# Side-chain changes in a nanobody designed against a gamma-butyrobetaine hydroxylase-like domain

The target was a bacterial gamma-butyrobetaine hydroxylase-like N-terminal domain-containing protein.

Target sequence: MTENNFALFPNSLKKQGDDSLFIDWNDGHQGILGWKHLRGNCPCATCRDERDKPANPFHILKPSELVQPAPTSLVPVGHYAYRIVWNDGHDSGIYTLESLRALCQCQECIAKKTTT

Starting nanobody, numbered sequentially along the chain: QVQLVESGGGLVQAGDSLRVSCAGSGFTSSDYSMGWFRQAPGKEREFVASINKDDLLIYADSVRGRFTISRDNAESMMYLQMNSLKPEDTAVYYCAADESDRGGLGRAEFWDYWGQGTQVTVSS

Backbone model:
């Protein structure tokens, strides 16, 4: 197994259709990540705490939860992360390049996760 | 050949607004990501904002909420609207274009084409 000490770097980031981020990684991987998936996996402390709560079958969706997630902009954080500014006003999540790679929803990455 | 020419720089007071423009020629603007960088004396050129081929917007944290990048592909123009200007915004502002998508957001060495720059000076 080759340990990859190679710095992970996006060659490009693009919107793909209305609902996804496409990343062309420097190792040749063609990544795709749905905006809904990224929003639901926001790494900020508040969003992580919300995911750790027990399910509430009586939960009433807030107006902000009814909006299809989309970015208004990205903010580079050093050379290792992006902050995503969302259309619901949320902007506290910093997505490291490693976390973006781990959240990939391309067919190859989905298959790898289901076999482990 | 791609050519980029900035305009609209000048001297303003802190708190003022200013709009700089970039006129492009020799290319189909929809094939390029476009961006703004700036360089203050004695400092490295730093990323300000970009708009990619699919209108994905990226802003440096230092300008987010104050600056707005936009472009008009039909006129081959790109704009940077700068509001709530601070003395720290004083710099030469450069327009840039990136055909390859290898331009690396926030990394000047990956951008293919550059204008000559326009000076923005913000006095306190």
């Amino acid at each position: 197994m080759t340990e990859n000490n190679f710095a992970l770097f996006p060659n490009s980031l693009k919107k793909q259709g209305d609902d996804s981020l496409f990343i062309d990684w420097n190792d040749g991987h063609q990544g795709i990540l749905g905006w809904k998936h990224l929003r639901g996996n926001c790494p900020c402390a508040t969003c992580r705490d919300e995911r750790d709560k027990p399910a509430n079958p009586f939960h009433i969706l807030k107006p902000s939860e009814l909006v299809q997630p989309a970015p208004t902009s990205l903010v580079p954080v050093g050379h290792y992360a992006y902050r995503i500014v969302w259309n619901d006003g949320h902007d506290s999540g910093i997505y490291t390049l490693e976390s973006l790679r781990a959240l990939c929803q391309c067919q190859e990455c989905i298959a790898k996760k289901t076999t482990t | 050949q791609v050519q980029l020419v900035e305009s609209g720089g000048g001297l303003v007071q802190a708190g003022d607004s200013l709009r700089v423009s970039c006129a492009g020629s020799g290319f189909t603007s929809s094939d390029y990501s476009m961006g703004w960088f700036r360089q203050a004396p004695g400092k490295e050129r730093e990323f300000v904002a970009s708009i990619n081929k699919d209108d994905l917007l990226i802003y440096a944290d230092s300008v987010r909420g104050r600056f707005t990048i936009s472009r008009d592909n039909a006129e081959s123009m790109m704009y940077l609207q700068m509001n709530s200007l601070k003395p720290e915004d004083t710099a030469v502002y450069y327009c840039a274009a990136d055909e390859s998508d290898r331009g690396g957001l926030g990394r000047a060495e990956f951008w293919d084409y550059w204008g000559q720059g326009t000076q923005v000076t913000v006095s306190s």

All structures and binding outcomes described here were computed by prediction, and none was measured.

## 1. L57P and R107Y

When L57P and R107Y were introduced into the starting design, predicted binding declined. In CDR2, proline kept the leucine's packing against target S73 and its backbone hydrogen bond with target L74. In CDR3, the tyrosine retained contact with target H79, added a hydrogen bond to it and reached target F9. However, binder L56 lost contact with target L13, suggesting that the rigid proline may have disturbed its neighbour. The starting design remained the current lead.

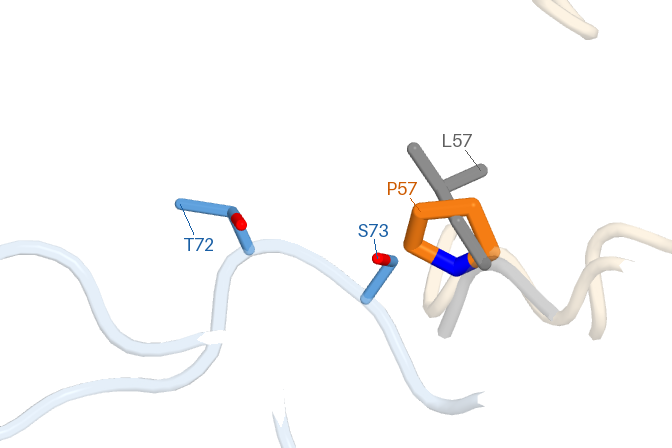
L57P beside target T72 and S73, with the old side chain in gray, the new one in orange and target residues in blue. The close-ups each come from a single predicted structure, whose polar contacts are dashed; the text counts only contacts that most of the models share.

## 2. N52D and E109R

Compared with the current lead, the candidate carrying N52D and E109R showed a loss of predicted affinity. The hydrogen bond from CDR2 position 52 moved from the backbone of target L13 to that of K15, while CDR3 position 109 made no stable contact in either form. Binder L56 gained target K14, but binder F47, R64 and D101 lost their packing against target P76, V85 and S12, respectively. Neither change could be blamed individually, and the pair was dropped.

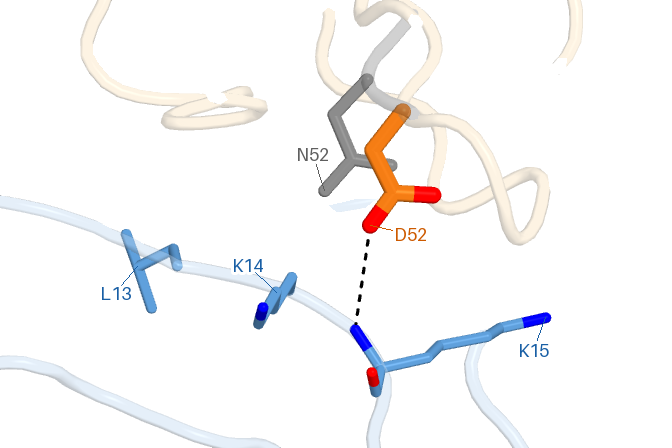
N52D with target L13, K14 and K15.

## 3. D55W, I58A and R107V

With D55W, I58A and R107V, the complex was predicted to form less readily. Binder position 55 only grazed target K15, whether as aspartate or tryptophan. In CDR2, I58 had spanned target L74 and P76, whereas alanine reached only L74. Binder V107 merely brushed target F9 and H79, where arginine had packed against the histidine. The shorter side chains probably buried less surface, and the current lead was kept.

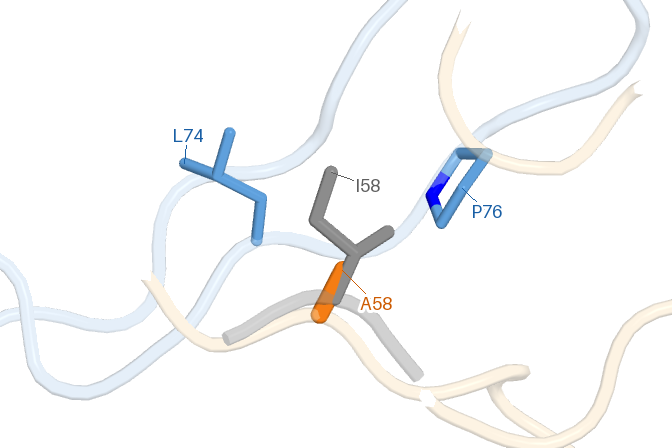
I58A with target L74 and P76.

## 4. N52D and K53S

Under N52D and K53S, predicted binding was better, and this candidate became the current lead. Binder D52 again exchanged the hydrogen bond to the target L13 backbone for one to K15, and now also lay against target K14. Position 53 had no lasting contact before or after. Binder L56 gained target K14 and W35, and binder R102 gained a backbone hydrogen bond to target S12.

Adding an acid and removing a lysine plausibly suited a loop facing target lysines. The same packing contacts were lost as in candidate 2, so those losses alone did not explain the earlier decline, and the outcome with N52D appeared to depend on the accompanying change.

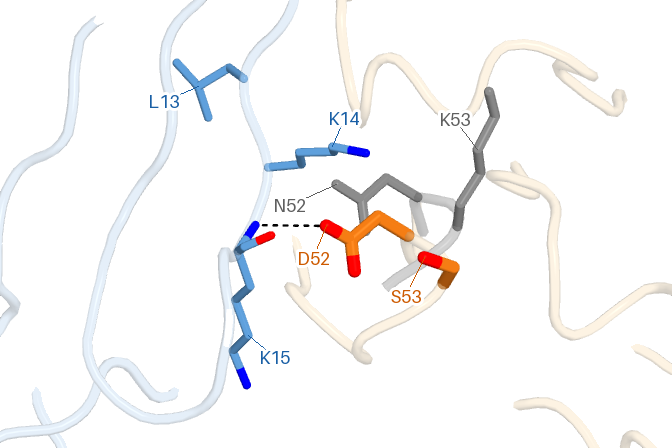
N52D and K53S with target L13, K14 and K15.

## 5. L56E and L105Y

When L56E and L105Y entered the current lead, predicted binding declined sharply. In CDR2, L56 had nestled among target L13, K14, K15, W35 and L74, while L105 in CDR3 had rested on target P10 and N11. The candidate could not be placed reliably on the target, so its contacts were unknown. Burying a carboxylate among hydrophobic groups was a likely cost, although the bulkier tyrosine may have contributed. Neither change was kept.

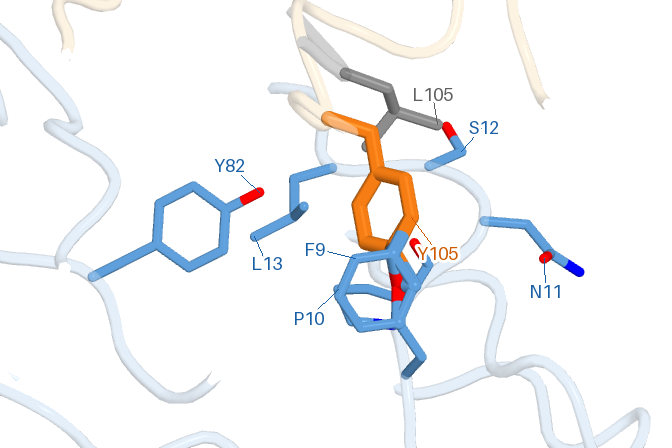
L105Y with target F9, P10, N11, S12, L13 and Y82.

## 6. D52I and G103S

Relative to the current lead, the candidate with D52I and G103S lost predicted affinity. Binder I52 gave up the aspartate's packing against target K14 and hydrogen bond to K15, and only skimmed target L13. In CDR3, position 103 traded a marginal contact with target L13 for equally faint ones with N11 and S12. Binder D54 and L56 lost target K15 and W35, respectively, and binder R102 lost its hydrogen bond to target S12. A side chain unable to hydrogen-bond at position 52 may have loosened this region, and the candidate was discarded.

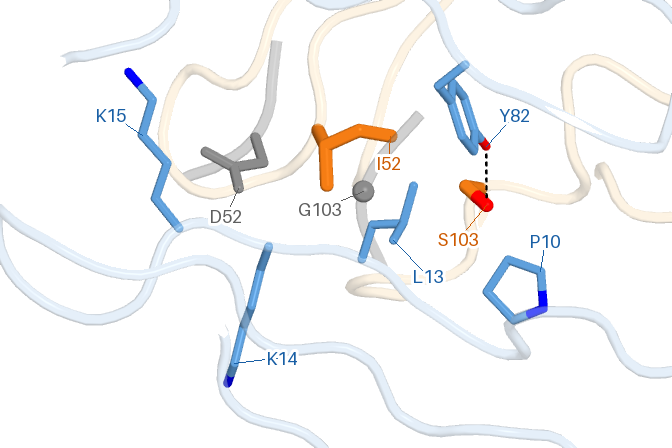
D52I and G103S with target P10, L13, K14, K15 and Y82.

## 7. D54S and I58N

After D54S and I58N, the complex was expected to form far less readily. Binder D54 had lain against target K15, and binder I58 against target L74 and P76. No dependable bound arrangement emerged. A polar amide would presumably suit that leucine and proline surface poorly, and serine removed a negative charge near the target lysines, but the effects could not be separated. The current lead stood.

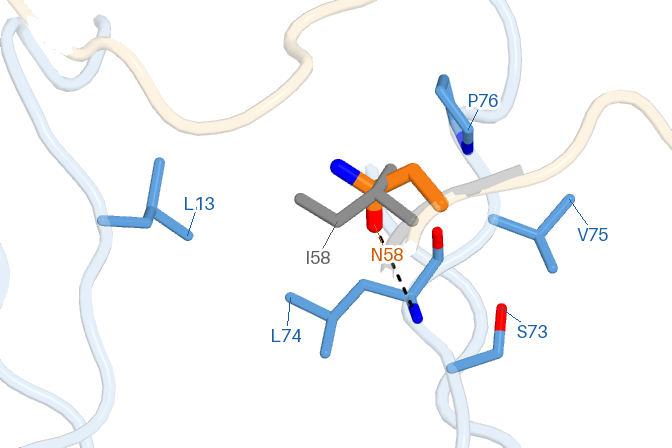
I58N with target L13, S73, L74, V75 and P76.

## 8. L56S and L105E

Under L56S and L105E, modelled binding was much worse, and the binder's position was uncertain. Serine was probably too small and polar to replace binder L56 against target L13, W35 and L74. Glutamate, meanwhile, put a charge where binder L105 had met target P10 and N11. Both leucines were retained, though their contributions remained entangled, as in candidate 5.

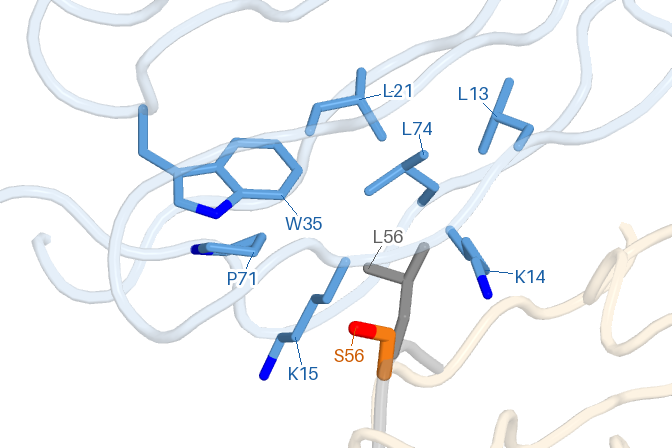
L56S, laid onto the earlier design's pose, among target L13, K14, K15, L21, W35, P71 and L74.

## 9. D52N, D55I and L56D

When D52N, D55I and L56D were introduced, predicted binding fell steeply, leaving no trustworthy model of the contacts. D52N reverted the binder residue that had engaged target K14 and K15, and D55I altered one at the fringe of K15. L56D again placed an acid in the site lined by target L13, W35 and L74, where the nearby lysines apparently did not make a charge welcome. None of these changes was carried forward.

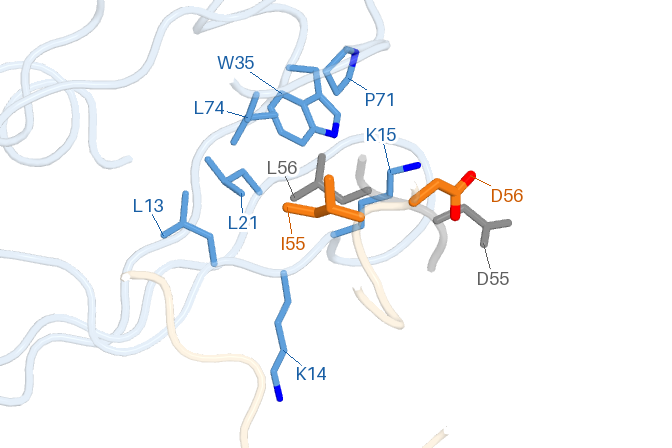
L56D and D55I with target L13, K14, K15, L21, W35, P71 and L74.

## 10. D52T, L56F and I58M

Against the current lead, the candidate bearing D52T, L56F and I58M showed lower predicted affinity. Binder T52 lost the aspartate's hold on target K14 and K15. Binder F56 occupied the leucine's site, gaining target L21 but losing L74, while binder M58 kept target L74 and exchanged P76 for Y82. New contacts elsewhere included a salt bridge from binder D61 to target R83, but binder R102 lost its hydrogen bonds to target S12 and L13.

The decline was smaller than in candidates with polar residues at 56 or 58, suggesting that hydrophobic replacements were better tolerated. The current lead nevertheless stayed.

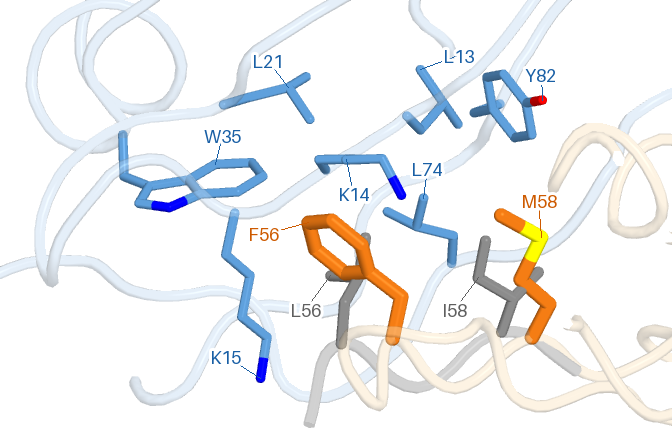
L56F and I58M with target L13, K14, K15, L21, W35, L74 and Y82.

## 11. D52E and L57W

With D52E and L57W, the complex was predicted to form much less readily. Glutamate preserved the charge at binder position 52 but lost the contacts with target K14 and K15, only grazing L13, which suggested that side-chain length mattered there. Binder W57 kept the backbone hydrogen bond with target L74 but no longer packed against S73. Binder L56 also lost target W35, and binder R102 lost target S12. Packing gained at target P76, Y82 and V85 evidently did not compensate, and both changes were rejected.

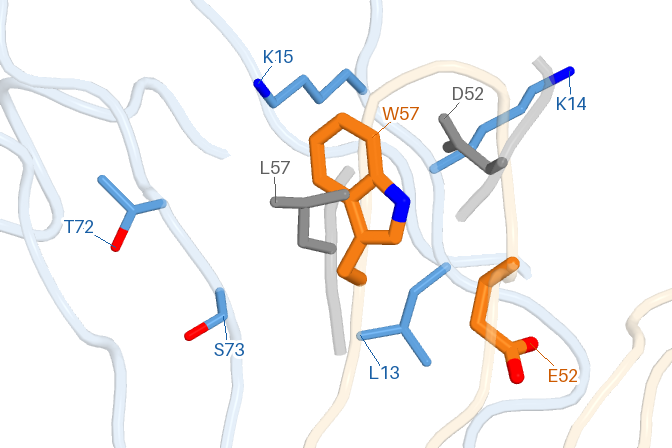
L57W and D52E with target L13, K14, K15, T72 and S73.

## 12. D52W, L56S and R102Y

Under D52W, L56S and R102Y, computed binding was far worse. Each replaced residue had been engaged: D52 with target K14 and K15, L56 with the site around target W35, and R102 with target S12 and the L13 backbone. No reliable placement was obtained for the candidate. The result agreed with the earlier one involving L56S, though either new aromatic ring could also have interfered. The current lead was unchanged.

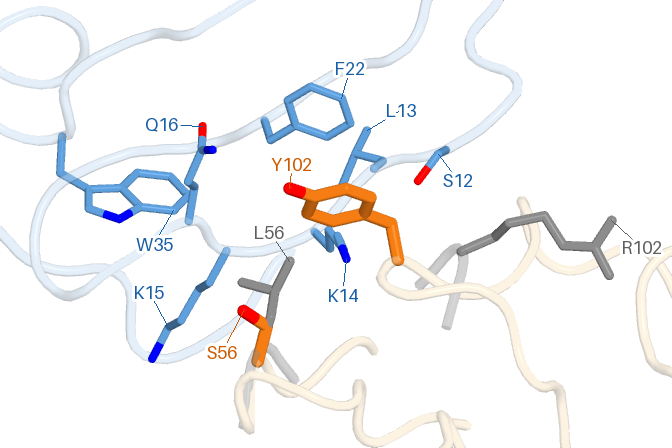
R102Y and L56S, laid onto the earlier design's pose, with target S12, L13, K14, K15, Q16, F22 and W35.

## 13. D54S and L56K

When D54S and L56K were made in the current lead, predicted binding dropped greatly, and the bound geometry was unresolved. Serine replaced the acid beside target K15, while lysine brought a positive charge into the leucine's hydrophobic site, next to target K14 and K15. Charge burial and repulsion were both plausible penalties. Candidates with either charge at binder position 56 had now fared badly, and this one was also set aside.

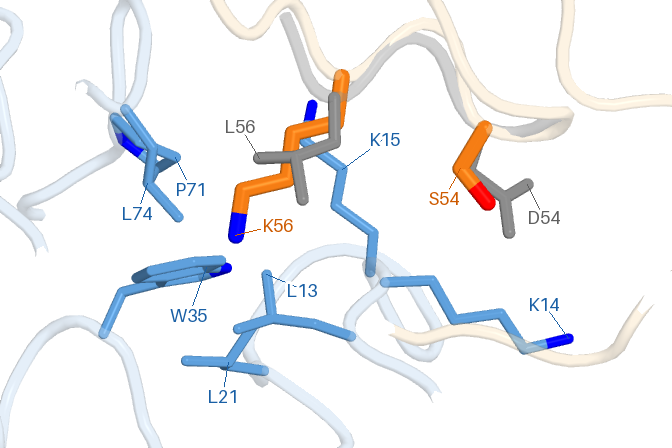
L56K and D54S, laid onto the earlier design's pose, with target L13, K14, K15, L21, W35, P71 and L74.

## 14. G103R, G104Y and L105Y

Compared with the current lead, the candidate carrying G103R, G104Y and L105Y showed a large loss of predicted affinity. The CDR3 glycines had scarcely met the target. In their place, R103 packed against target N11 and paired with its backbone, while Y104 contacted target F9 and hydrogen-bonded to H79. Binder position 105 shifted from target P10 and N11 to L13.

These gains came with the loss of binder D52's hydrogen bond and D54's packing at target K15, and of binder R102's hydrogen bond to target S12. The bulky residues may have reshaped a loop that relied on glycine's flexibility. They were not adopted.

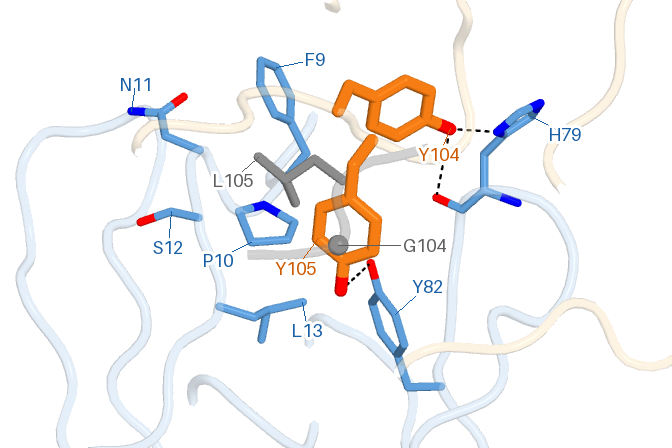
L105Y and G104Y with target F9, P10, N11, S12, L13, H79 and Y82.

## 15. R107Y and W111Y

After R107Y and W111Y, the complex was expected to form about as readily as before. Binder R107 had only brushed target F9, and tyrosine made similarly light contact with F9 and H79. Binder position 111 had no persistent contact in either form. Binder L105 gained target S12 and L13, while binder D52 lost its hydrogen bond to target K15, perhaps offsetting that gain. The current lead was retained.

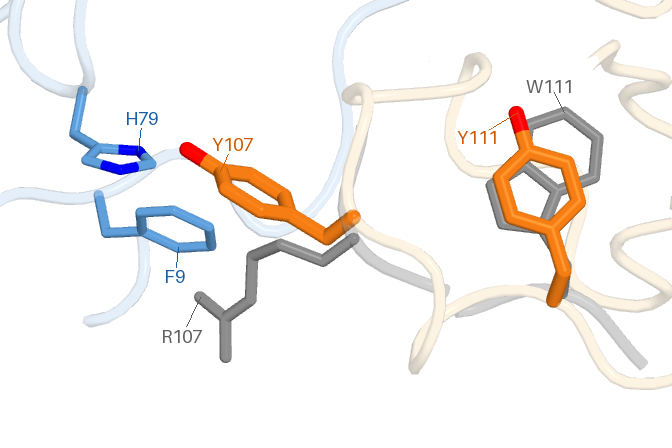
R107Y and W111Y with target F9 and H79.

## 16. G106P, R107Y and E109R

Under G106P, R107Y and E109R, predicted binding was better, and this candidate became the current lead. Binder P106 rested against target P76, whereas glycine had made no stable contact. Binder Y107 packed against target H79 and hydrogen-bonded to it, replacing arginine's faint contact with F9, while position 109 remained unengaged. Binder L56 gained target P71 and binder L105 gained target S12, although binder R102 lost its hydrogen bond to that serine.

Proline may have both added packing and steadied the loop for the tyrosine. R107Y and E109R had each appeared in candidates that did not improve, but G106P was never tested alone, so the gain could be assigned only to the combination.

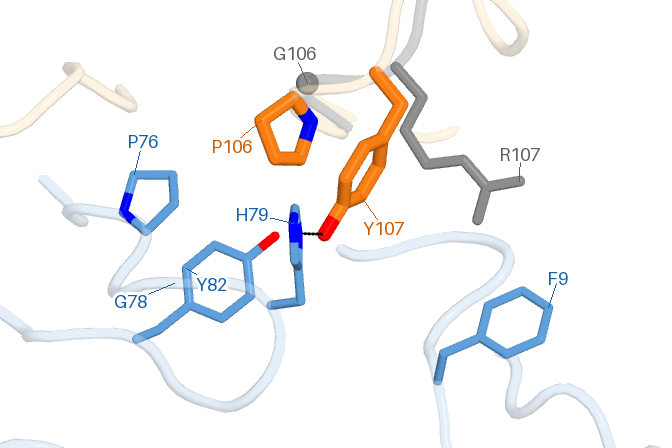
R107Y and G106P with target F9, P76, G78, H79 and Y82.

## The resulting design

Candidate 16 was the best overall. It carried N52D, K53S, G106P, R107Y and E109R, and was predicted to bind far better than the starting nanobody, through a confidently modelled interface.

Final sequence: QVQLVESGGGLVQAGDSLRVSCAGSGFTSSDYSMGWFRQAPGKEREFVASIDSDDLLIYADSVRGRFTISRDNAESMMYLQMNSLKPEDTAVYYCAADESDRGGLPYARFWDYWGQGTQVTVSS

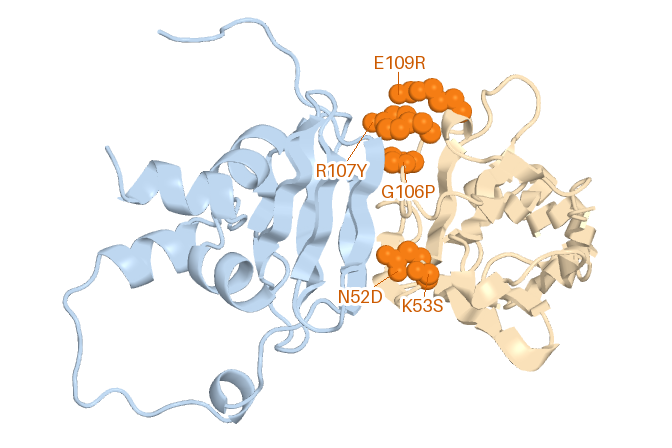
The whole final complex, with the target in pale blue, the binder in pale orange and side chains that differ from the start as orange spheres.

## What the predictions favored for this target

CDR2 carried much of the modelled interface. The predictions favored hydrophobic side chains at binder positions 56 and 58, with leucine against target W35, P71 and L74, and isoleucine across target L74 and P76. Binder L57 and Y59 paired with the target L74 backbone, supported by framework D61 and R64 at target V75 and a salt bridge from R64 to target D91. Around target K14 and K15, the favored binder had short acids at 52, 54 and 101, together with a neutral serine at 53.

In CDR3, the favored arrangement paired the R102 backbone with target L13, kept glycines at 103 and 104, and laid L105 along target P10 to S12. Proline at 106 met target P76, and aromatic residues at 107 and 110 met target H79 and F9, respectively.

The predictions disfavored candidates with polar or charged residues at binder position 56, small or polar residues at 58, proline or tryptophan at 57, replacements for D52 or D54, or bulky residues across 103 to 105. Because every candidate combined several changes, these preferences remained inferences, with the most consistent support for keeping position 56 hydrophobic.